The antibody covered a patch of strands, loops and helix on its target, a surface that mixed aromatic rings and aliphatic side chains with several arginines. That target was a DUF1801 domain-containing protein from Lacisediminihabitans, or possibly one domain of it, and the binder was an Fv, a pair of heavy and light variable domains. All the structures and outcomes here came from computation, and none was measured at the bench.

The target sequence: MGEQFATVDEYIASFPTEVRPVLERVRGELRGAAPDSIETISYGMPTIVLDGRRLAYFAGWKRHVALYAVPTMRVELERQLAPYRGDKGTLSFPYSEPVPYGLIRRVADDLVRLRQRISG

The starting binder: VH: QVQLQESGPGLVKPSETLSLTCTVSGGSGSSSLLVYGWIRQPPGKGLEWIGSILDTGLKQYNPSLKSRVTISVDTSKNQFSLKMNSMTAADTAVYYCAREPLLFDWVLLSDNDDDRGYWGQGTLVTVSS VL: QSALTQPPSVSGAPGQRVAISCTGSSAKTGKQMEVHWYQQLPRTAPKLLIYGNDQRPSGVPDRFSGSQSGTSASLVITGLQPEDEADYFCQSFDLNLKAEVFGTGTKVTVL

Numbering ran sequentially along each chain. Binder residues are marked heavy or light, and the rest belong to the target. At the outset, the heavy chain covered Tyr43, Trp61 and Tyr68 and sent CDR-H3 toward the helix bearing Arg115, while the light chain lay over Ile41, Arg53 and Arg54. Each variant was built on the best design so far, the incumbent, and compared with it.

## Heavy S52V

The heavy S52V variant's predicted affinity rose above that of the starting design. Heavy Ser52, in CDR-H2, had rested against the target's Tyr43, and valine kept that partner. A small nonpolar side chain plausibly suited the aromatic ring better than a hydroxyl did. Heavy Asp105 lost its packing on Arg115, but the variant still came out ahead and became the incumbent.

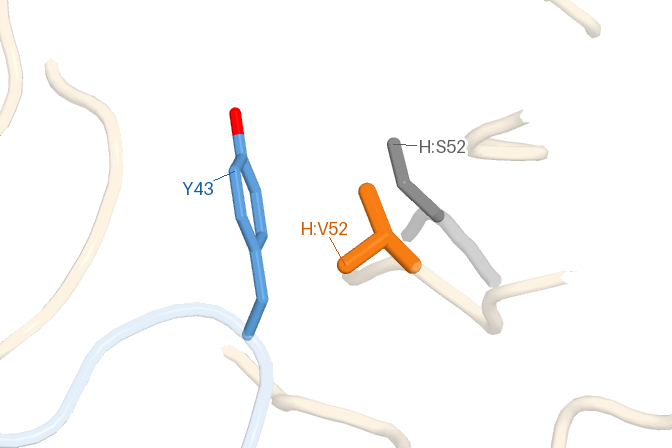
Heavy S52V is shown beside Tyr43, with the old side chain gray, the new one orange and the target's residues blue. Each close-up shows one of several predicted models, with close polar atoms joined by dashes; the text follows the consensus of the predictions, so the two can differ.

## Heavy S32N and L54R

Computed affinity after heavy S32N and L54R stood far below the incumbent's. Heavy Ser32, in CDR-H1, had only grazed Lys88, whereas heavy Leu54, in CDR-H2, had packed against Tyr43. The variant could not be placed reliably on the target, so there were no new contacts to read. A long, charged arginine may have fitted poorly where leucine had been, but the two edits could not be separated.

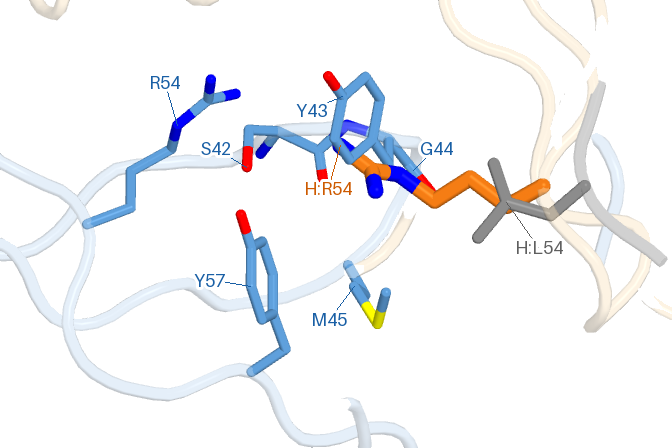
Heavy L54R is overlaid on the earlier pose, near Tyr43, Met45 and Tyr57.

## Heavy L102M and light E100R

With heavy L102M and light E100R introduced, binding was predicted to weaken sharply. Heavy Leu102, in CDR-H3, had sat among Tyr43, Tyr57 and Ala69, and methionine kept the tyrosines while trading Ala69 for Met45. Light Glu100, in CDR-L3, had formed a salt bridge with Arg54, but its replacement merely brushed Tyr43. Heavy Val52 and heavy Leu58 lost their packing too. Reversing a charge beside a target arginine was a likely cost, though the methionine may have contributed.

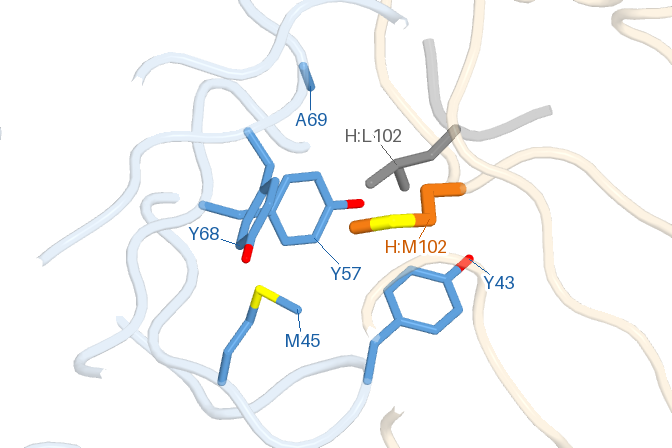
Heavy L102M is shown with Tyr43, Met45, Tyr57 and Ala69.

## Heavy F104M

Heavy F104M came next, and modelled binding held roughly steady. Heavy Phe104, in CDR-H3, had lain in a hydrophobic patch made by Leu55, Pro71, Leu111 and Leu114. Methionine found no consistent partner, while elsewhere heavy Gln60 picked up Ser42 and heavy Tyr61 let go of Gln4. These contacts did not explain why leaving the patch cost so little. The incumbent stayed, phenylalanine included.

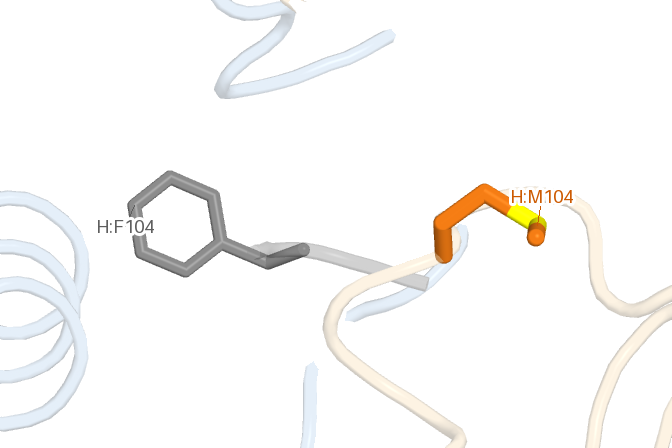
Heavy F104M is shown with the old binder laid onto the new pose and no target residue close enough to draw.

## Heavy L54R and light F93Y

The predicted affinity of the variant carrying heavy L54R and light F93Y sank far below the incumbent's. Heavy Leu54 had touched Tyr43, and light Phe93, in CDR-L3, had leaned on Ser42 and Arg54. Again no trustworthy arrangement of the complex emerged. Both variants containing heavy L54R had ended this way, which cast suspicion on the arginine without clearing the added tyrosine hydroxyl.

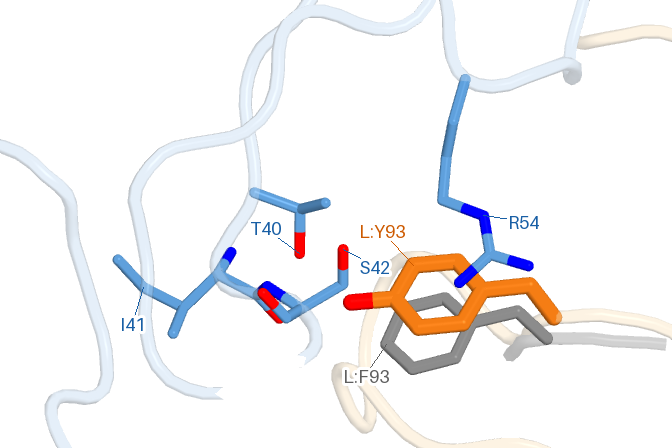
Light F93Y is overlaid on the earlier pose, beside Thr40, Ile41, Ser42 and Arg54.

## Heavy L102F and light F93M

Expected affinity after heavy L102F and light F93M stood below the incumbent's. Phenylalanine at heavy 102 kept Tyr43 but gave up Tyr57 and Ala69, and methionine at light 93 only skimmed Ser42 and Arg54. Heavy Phe104 also slipped off Leu55 and Pro71. A rigid ring may have been awkward in the leucine's niche, and a flexible chain a poor substitute for the light chain's flat ring. Either could have accounted for the loss.

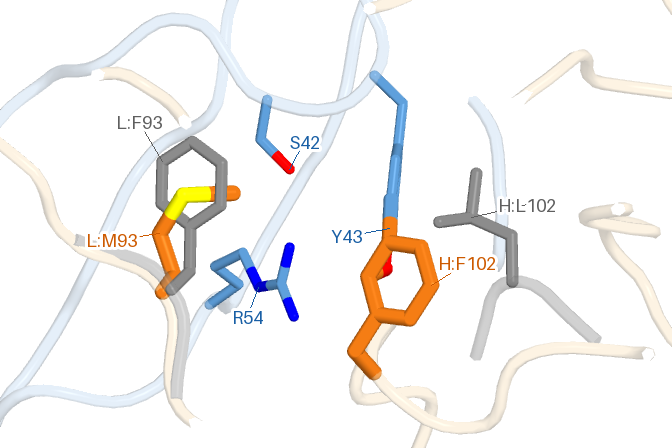
Heavy L102F and light F93M are shown with Ser42, Tyr43 and Arg54, the old binder laid onto the new pose.

## Heavy Q60N

When heavy Q60N was introduced, predicted binding weakened. Heavy Gln60, in CDR-H2, had packed on Tyr43 and hydrogen-bonded to the backbone of Tyr43 and Gly44. Asparagine preserved the packing and lost the hydrogen bonds. It carries the same amide on a chain one carbon shorter, so the simplest reading was that it could no longer reach the target's loop backbone.

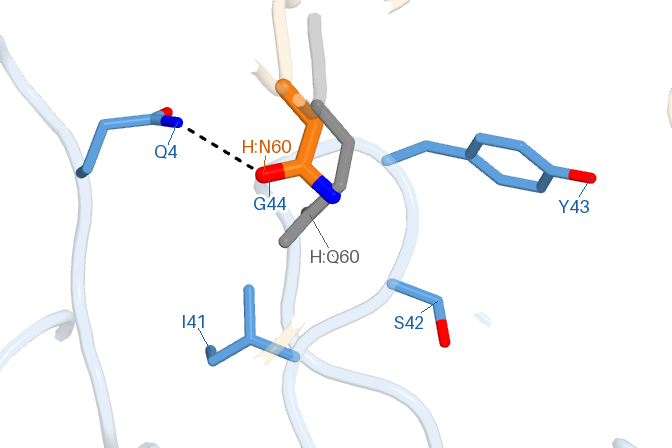
Heavy Q60N is shown alongside Ser42, Tyr43 and Gly44.

## Heavy T56G

Heavy T56G was tried, and modelled binding dropped steeply. Heavy Thr56, in CDR-H2, had nestled against Trp61 and Tyr68, whereas glycine made only glancing contact with Trp61. The damage spread, as heavy Leu33 lost Lys88, heavy Tyr61 lost Gln4 and heavy Leu102 lost Tyr57. Removing the side chain probably left a gap against the rings, and glycine's flexibility may also have loosened the binder's loop.

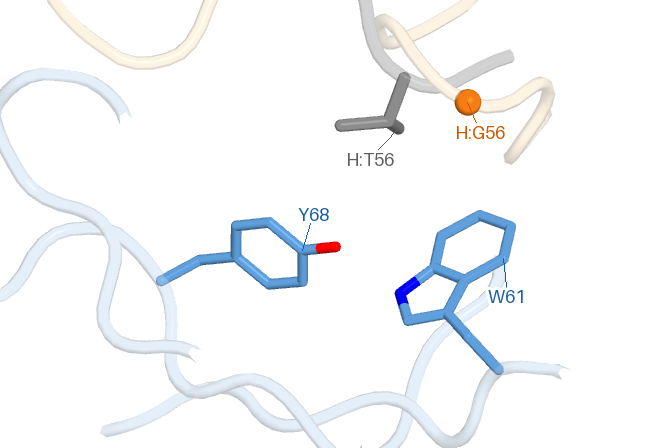
Heavy T56G is shown next to Trp61 and Tyr68.

## Heavy L58R

The heavy L58R variant's computed affinity fell below the incumbent's. Heavy Leu58, also in CDR-H2, had packed on Met45 and Trp61. Arginine kept Trp61 and made hydrogen bonds to Tyr11 and the backbone of Gly60, but abandoned Met45. The new bonds apparently did not repay the lost nonpolar fit, perhaps because a charged group must shed water to form them.

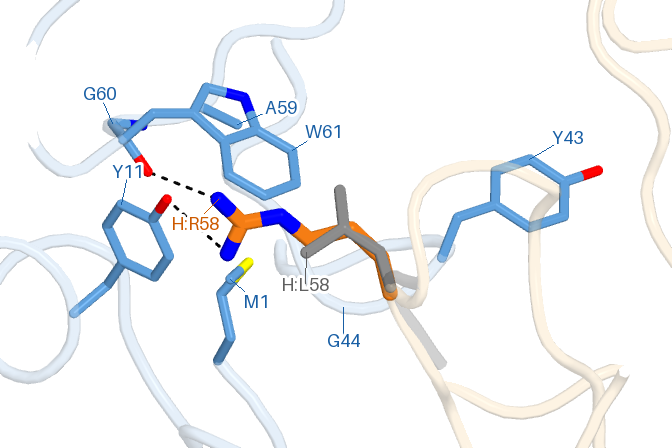
Heavy L58R is shown with Tyr11, Gly60 and Trp61.

## Heavy L58I

Predicted affinity after heavy L58I also stood below the incumbent's. Isoleucine retained both of the leucine's partners, Met45 and Trp61, and added Gly44, while heavy Leu33 lost Lys88. The contacts alone offered little explanation. Taken with the arginine result, this suggested that the site preferred leucine's particular shape, which branches farther from the backbone than isoleucine's.

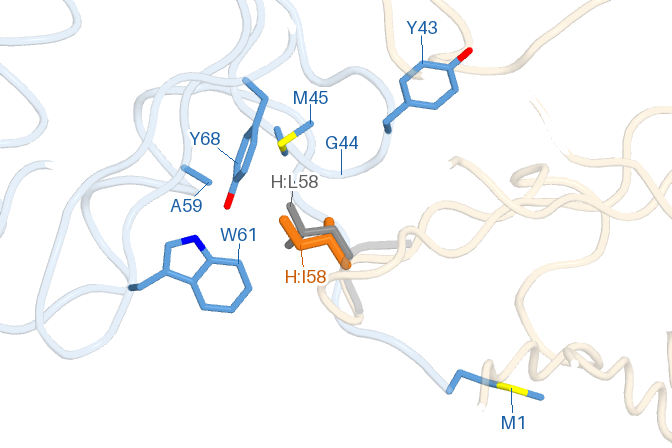
Heavy L58I is shown with Gly44, Met45 and Trp61.

## Light Q32R and K98R

With light Q32R and K98R introduced, binding was predicted to improve. Light Gln32, in CDR-L1, had touched Asp51 and hydrogen-bonded to Arg53, and its replacement put a positive charge close to Arg53. In CDR-L3, light Arg98 kept the lysine's packing on Ala6 and Ile41 but lost its hydrogen bond to the Ala6 backbone. Light Glu34 also lost a salt bridge with Arg54.

None of that looked like a gain. Heavy Gln60, however, acquired a hydrogen bond to the Ile41 backbone and packing on Ser42, so the benefit may have come from a small change in how the antibody sat. Neither edit could be credited alone, and both went forward in the new incumbent.

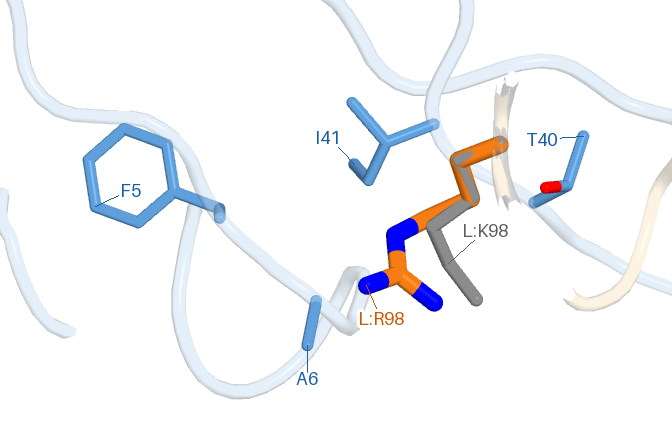
Light K98R is shown beside Phe5, Ala6, Thr40 and Ile41.

## Heavy F104L and light E100W

Heavy F104L and light E100W were tried together, and modelled binding dropped a long way. Leucine at heavy 104 kept Leu55 and Leu111 but shifted toward Ala56, Tyr57 and Ala69, leaving Pro71, Leu114 and Arg115, along with a backbone hydrogen bond to that arginine. Tryptophan at light 100 packed on Tyr43 and Arg54 in place of the salt bridge, and light Phe93 lost Arg54. Since methionine had earlier been tolerated at heavy 104, losing the glutamate seemed the likelier cause, though this variant could not prove it.

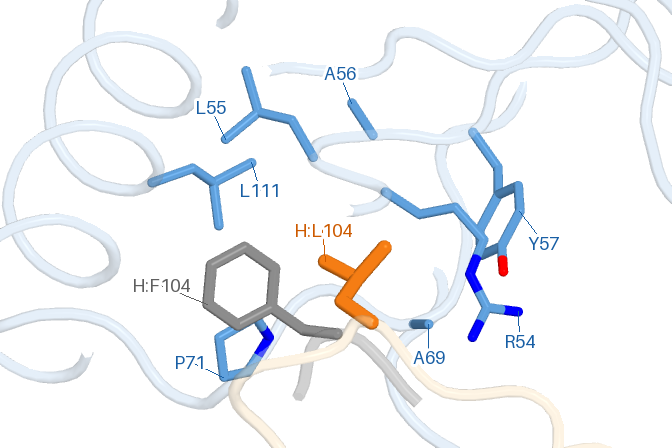
Heavy F104L is shown among Leu55, Tyr57, Ala69, Pro71 and Leu111.

## Light R32Q and F93G

The expected affinity of the variant with light R32Q and F93G sank far beneath the incumbent's. Restoring glutamine at light 32 removed the like charge near Arg53, but it only grazed Asp51 and Gly52 and did not recover its former hydrogen bond. Glycine at light 93 lost Ser42 and scarcely reached Arg54. Glutamine had served in earlier incumbents, so the missing ring was the stronger suspect, although the reversal may have cost something too.

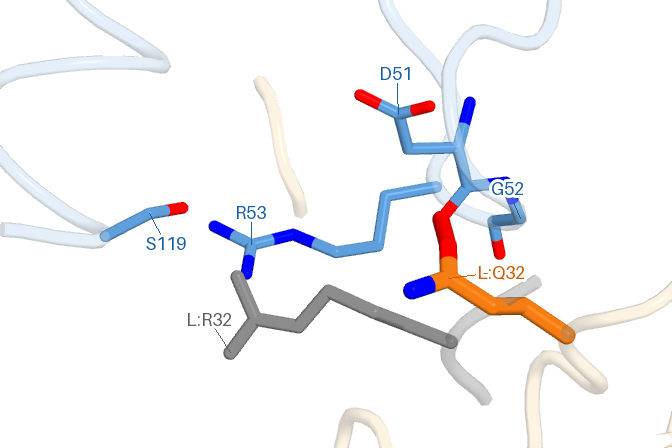
Light R32Q is shown near Asp51, Gly52 and Arg53.

## Heavy D105E and light F93M

Computed affinity after heavy D105E and light F93M stood below the incumbent's. Heavy Asp105, in CDR-H3, had formed salt bridges with Arg53 and Arg115. Glutamate kept both, while its packing moved from Ile118 to Arg115. Methionine at light 93 again made only faint contact with Ser42 and Arg54, heavy Phe104 lost Leu55 and Pro71, and heavy Gln60 lost its bond to Gly44. With the charge pairing intact, the methionine was a plausible cause, but the longer acid could also have displaced its loop.

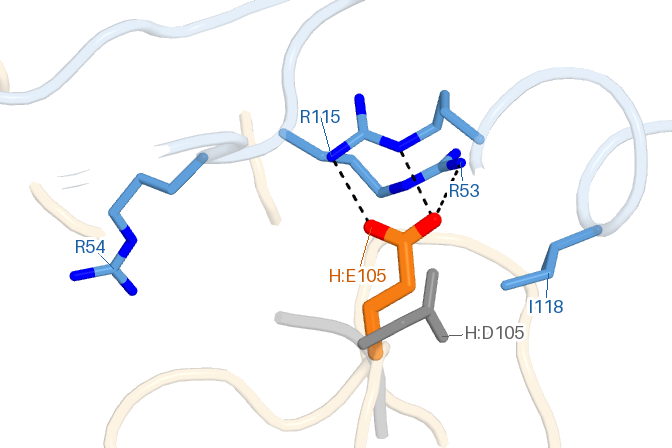
Heavy D105E is shown with Arg53, Arg115 and Ile118.

## Heavy L54V

When heavy L54V was introduced, predicted binding weakened greatly. Valine still touched Tyr43, as leucine had, but heavy Leu102 came away from Tyr57 and Ala69, and heavy Leu33 from Lys88. A regained salt bridge between light Glu34 and Arg54 did not compensate. Heavy Leu54 may therefore have braced the neighbouring loops as well as covering the tyrosine, a role that neither a shorter side chain nor a long charged one seemed able to fill.

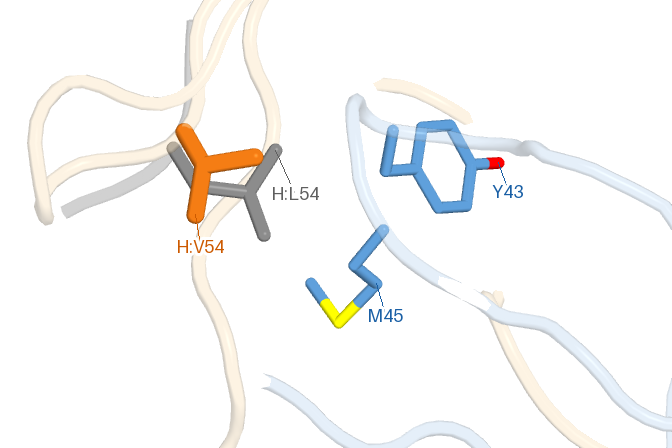
Heavy L54V is shown beside Tyr43 and Met45.

## What the target favored

The best design overall carried heavy S52V with light Q32R and K98R. Its interface was modelled with confidence, and its predicted binding was far better than that of the starting design.

The final sequence: VH: QVQLQESGPGLVKPSETLSLTCTVSGGSGSSSLLVYGWIRQPPGKGLEWIGVILDTGLKQYNPSLKSRVTISVDTSKNQFSLKMNSMTAADTAVYYCAREPLLFDWVLLSDNDDDRGYWGQGTLVTVSS VL: QSALTQPPSVSGAPGQRVAISCTGSSAKTGKRMEVHWYQQLPRTAPKLLIYGNDQRPSGVPDRFSGSQSGTSASLVITGLQPEDEADYFCQSFDLNLRAEVFGTGTKVTVL

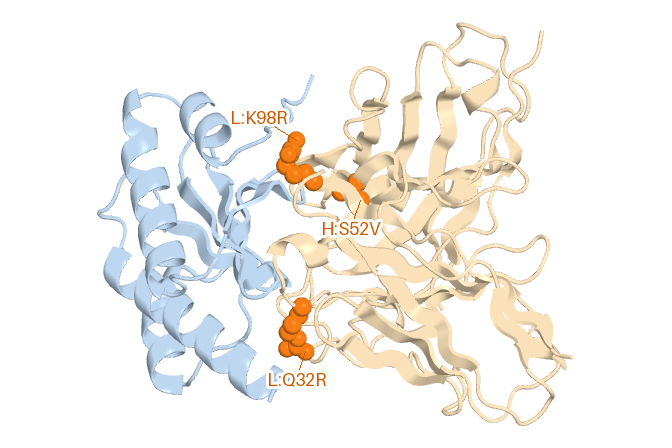
The whole final complex is shown with the target pale blue, the binder pale orange and the side chains changed from the start as orange spheres.

The predictions favored a closely fitted, largely nonpolar cover over Tyr43 and its neighbours: valine at heavy 52, leucine at heavy 54 and 58, and threonine at heavy 56 against Trp61 and Tyr68. Heavy 60 did best with a glutamine long enough to reach the target's backbone. On the weaker evidence of paired edits, they also favored leucine at heavy 102, phenylalanine at light 93, and acids facing the target's arginines, with light Glu100 at Arg54 and heavy Asp105 between Arg53 and Arg115. The arginines at light 32 and 98 were supported only as a pair, and heavy 104 tolerated methionine despite the phenylalanine's extensive packing.

What the predictions discouraged was shortening the CDR-H2 side chains that met the target, putting arginine in place of their leucines, or giving up the ring and the acid beside Arg54. On this surface, even a swap as mild as leucine to isoleucine was expected to cost affinity.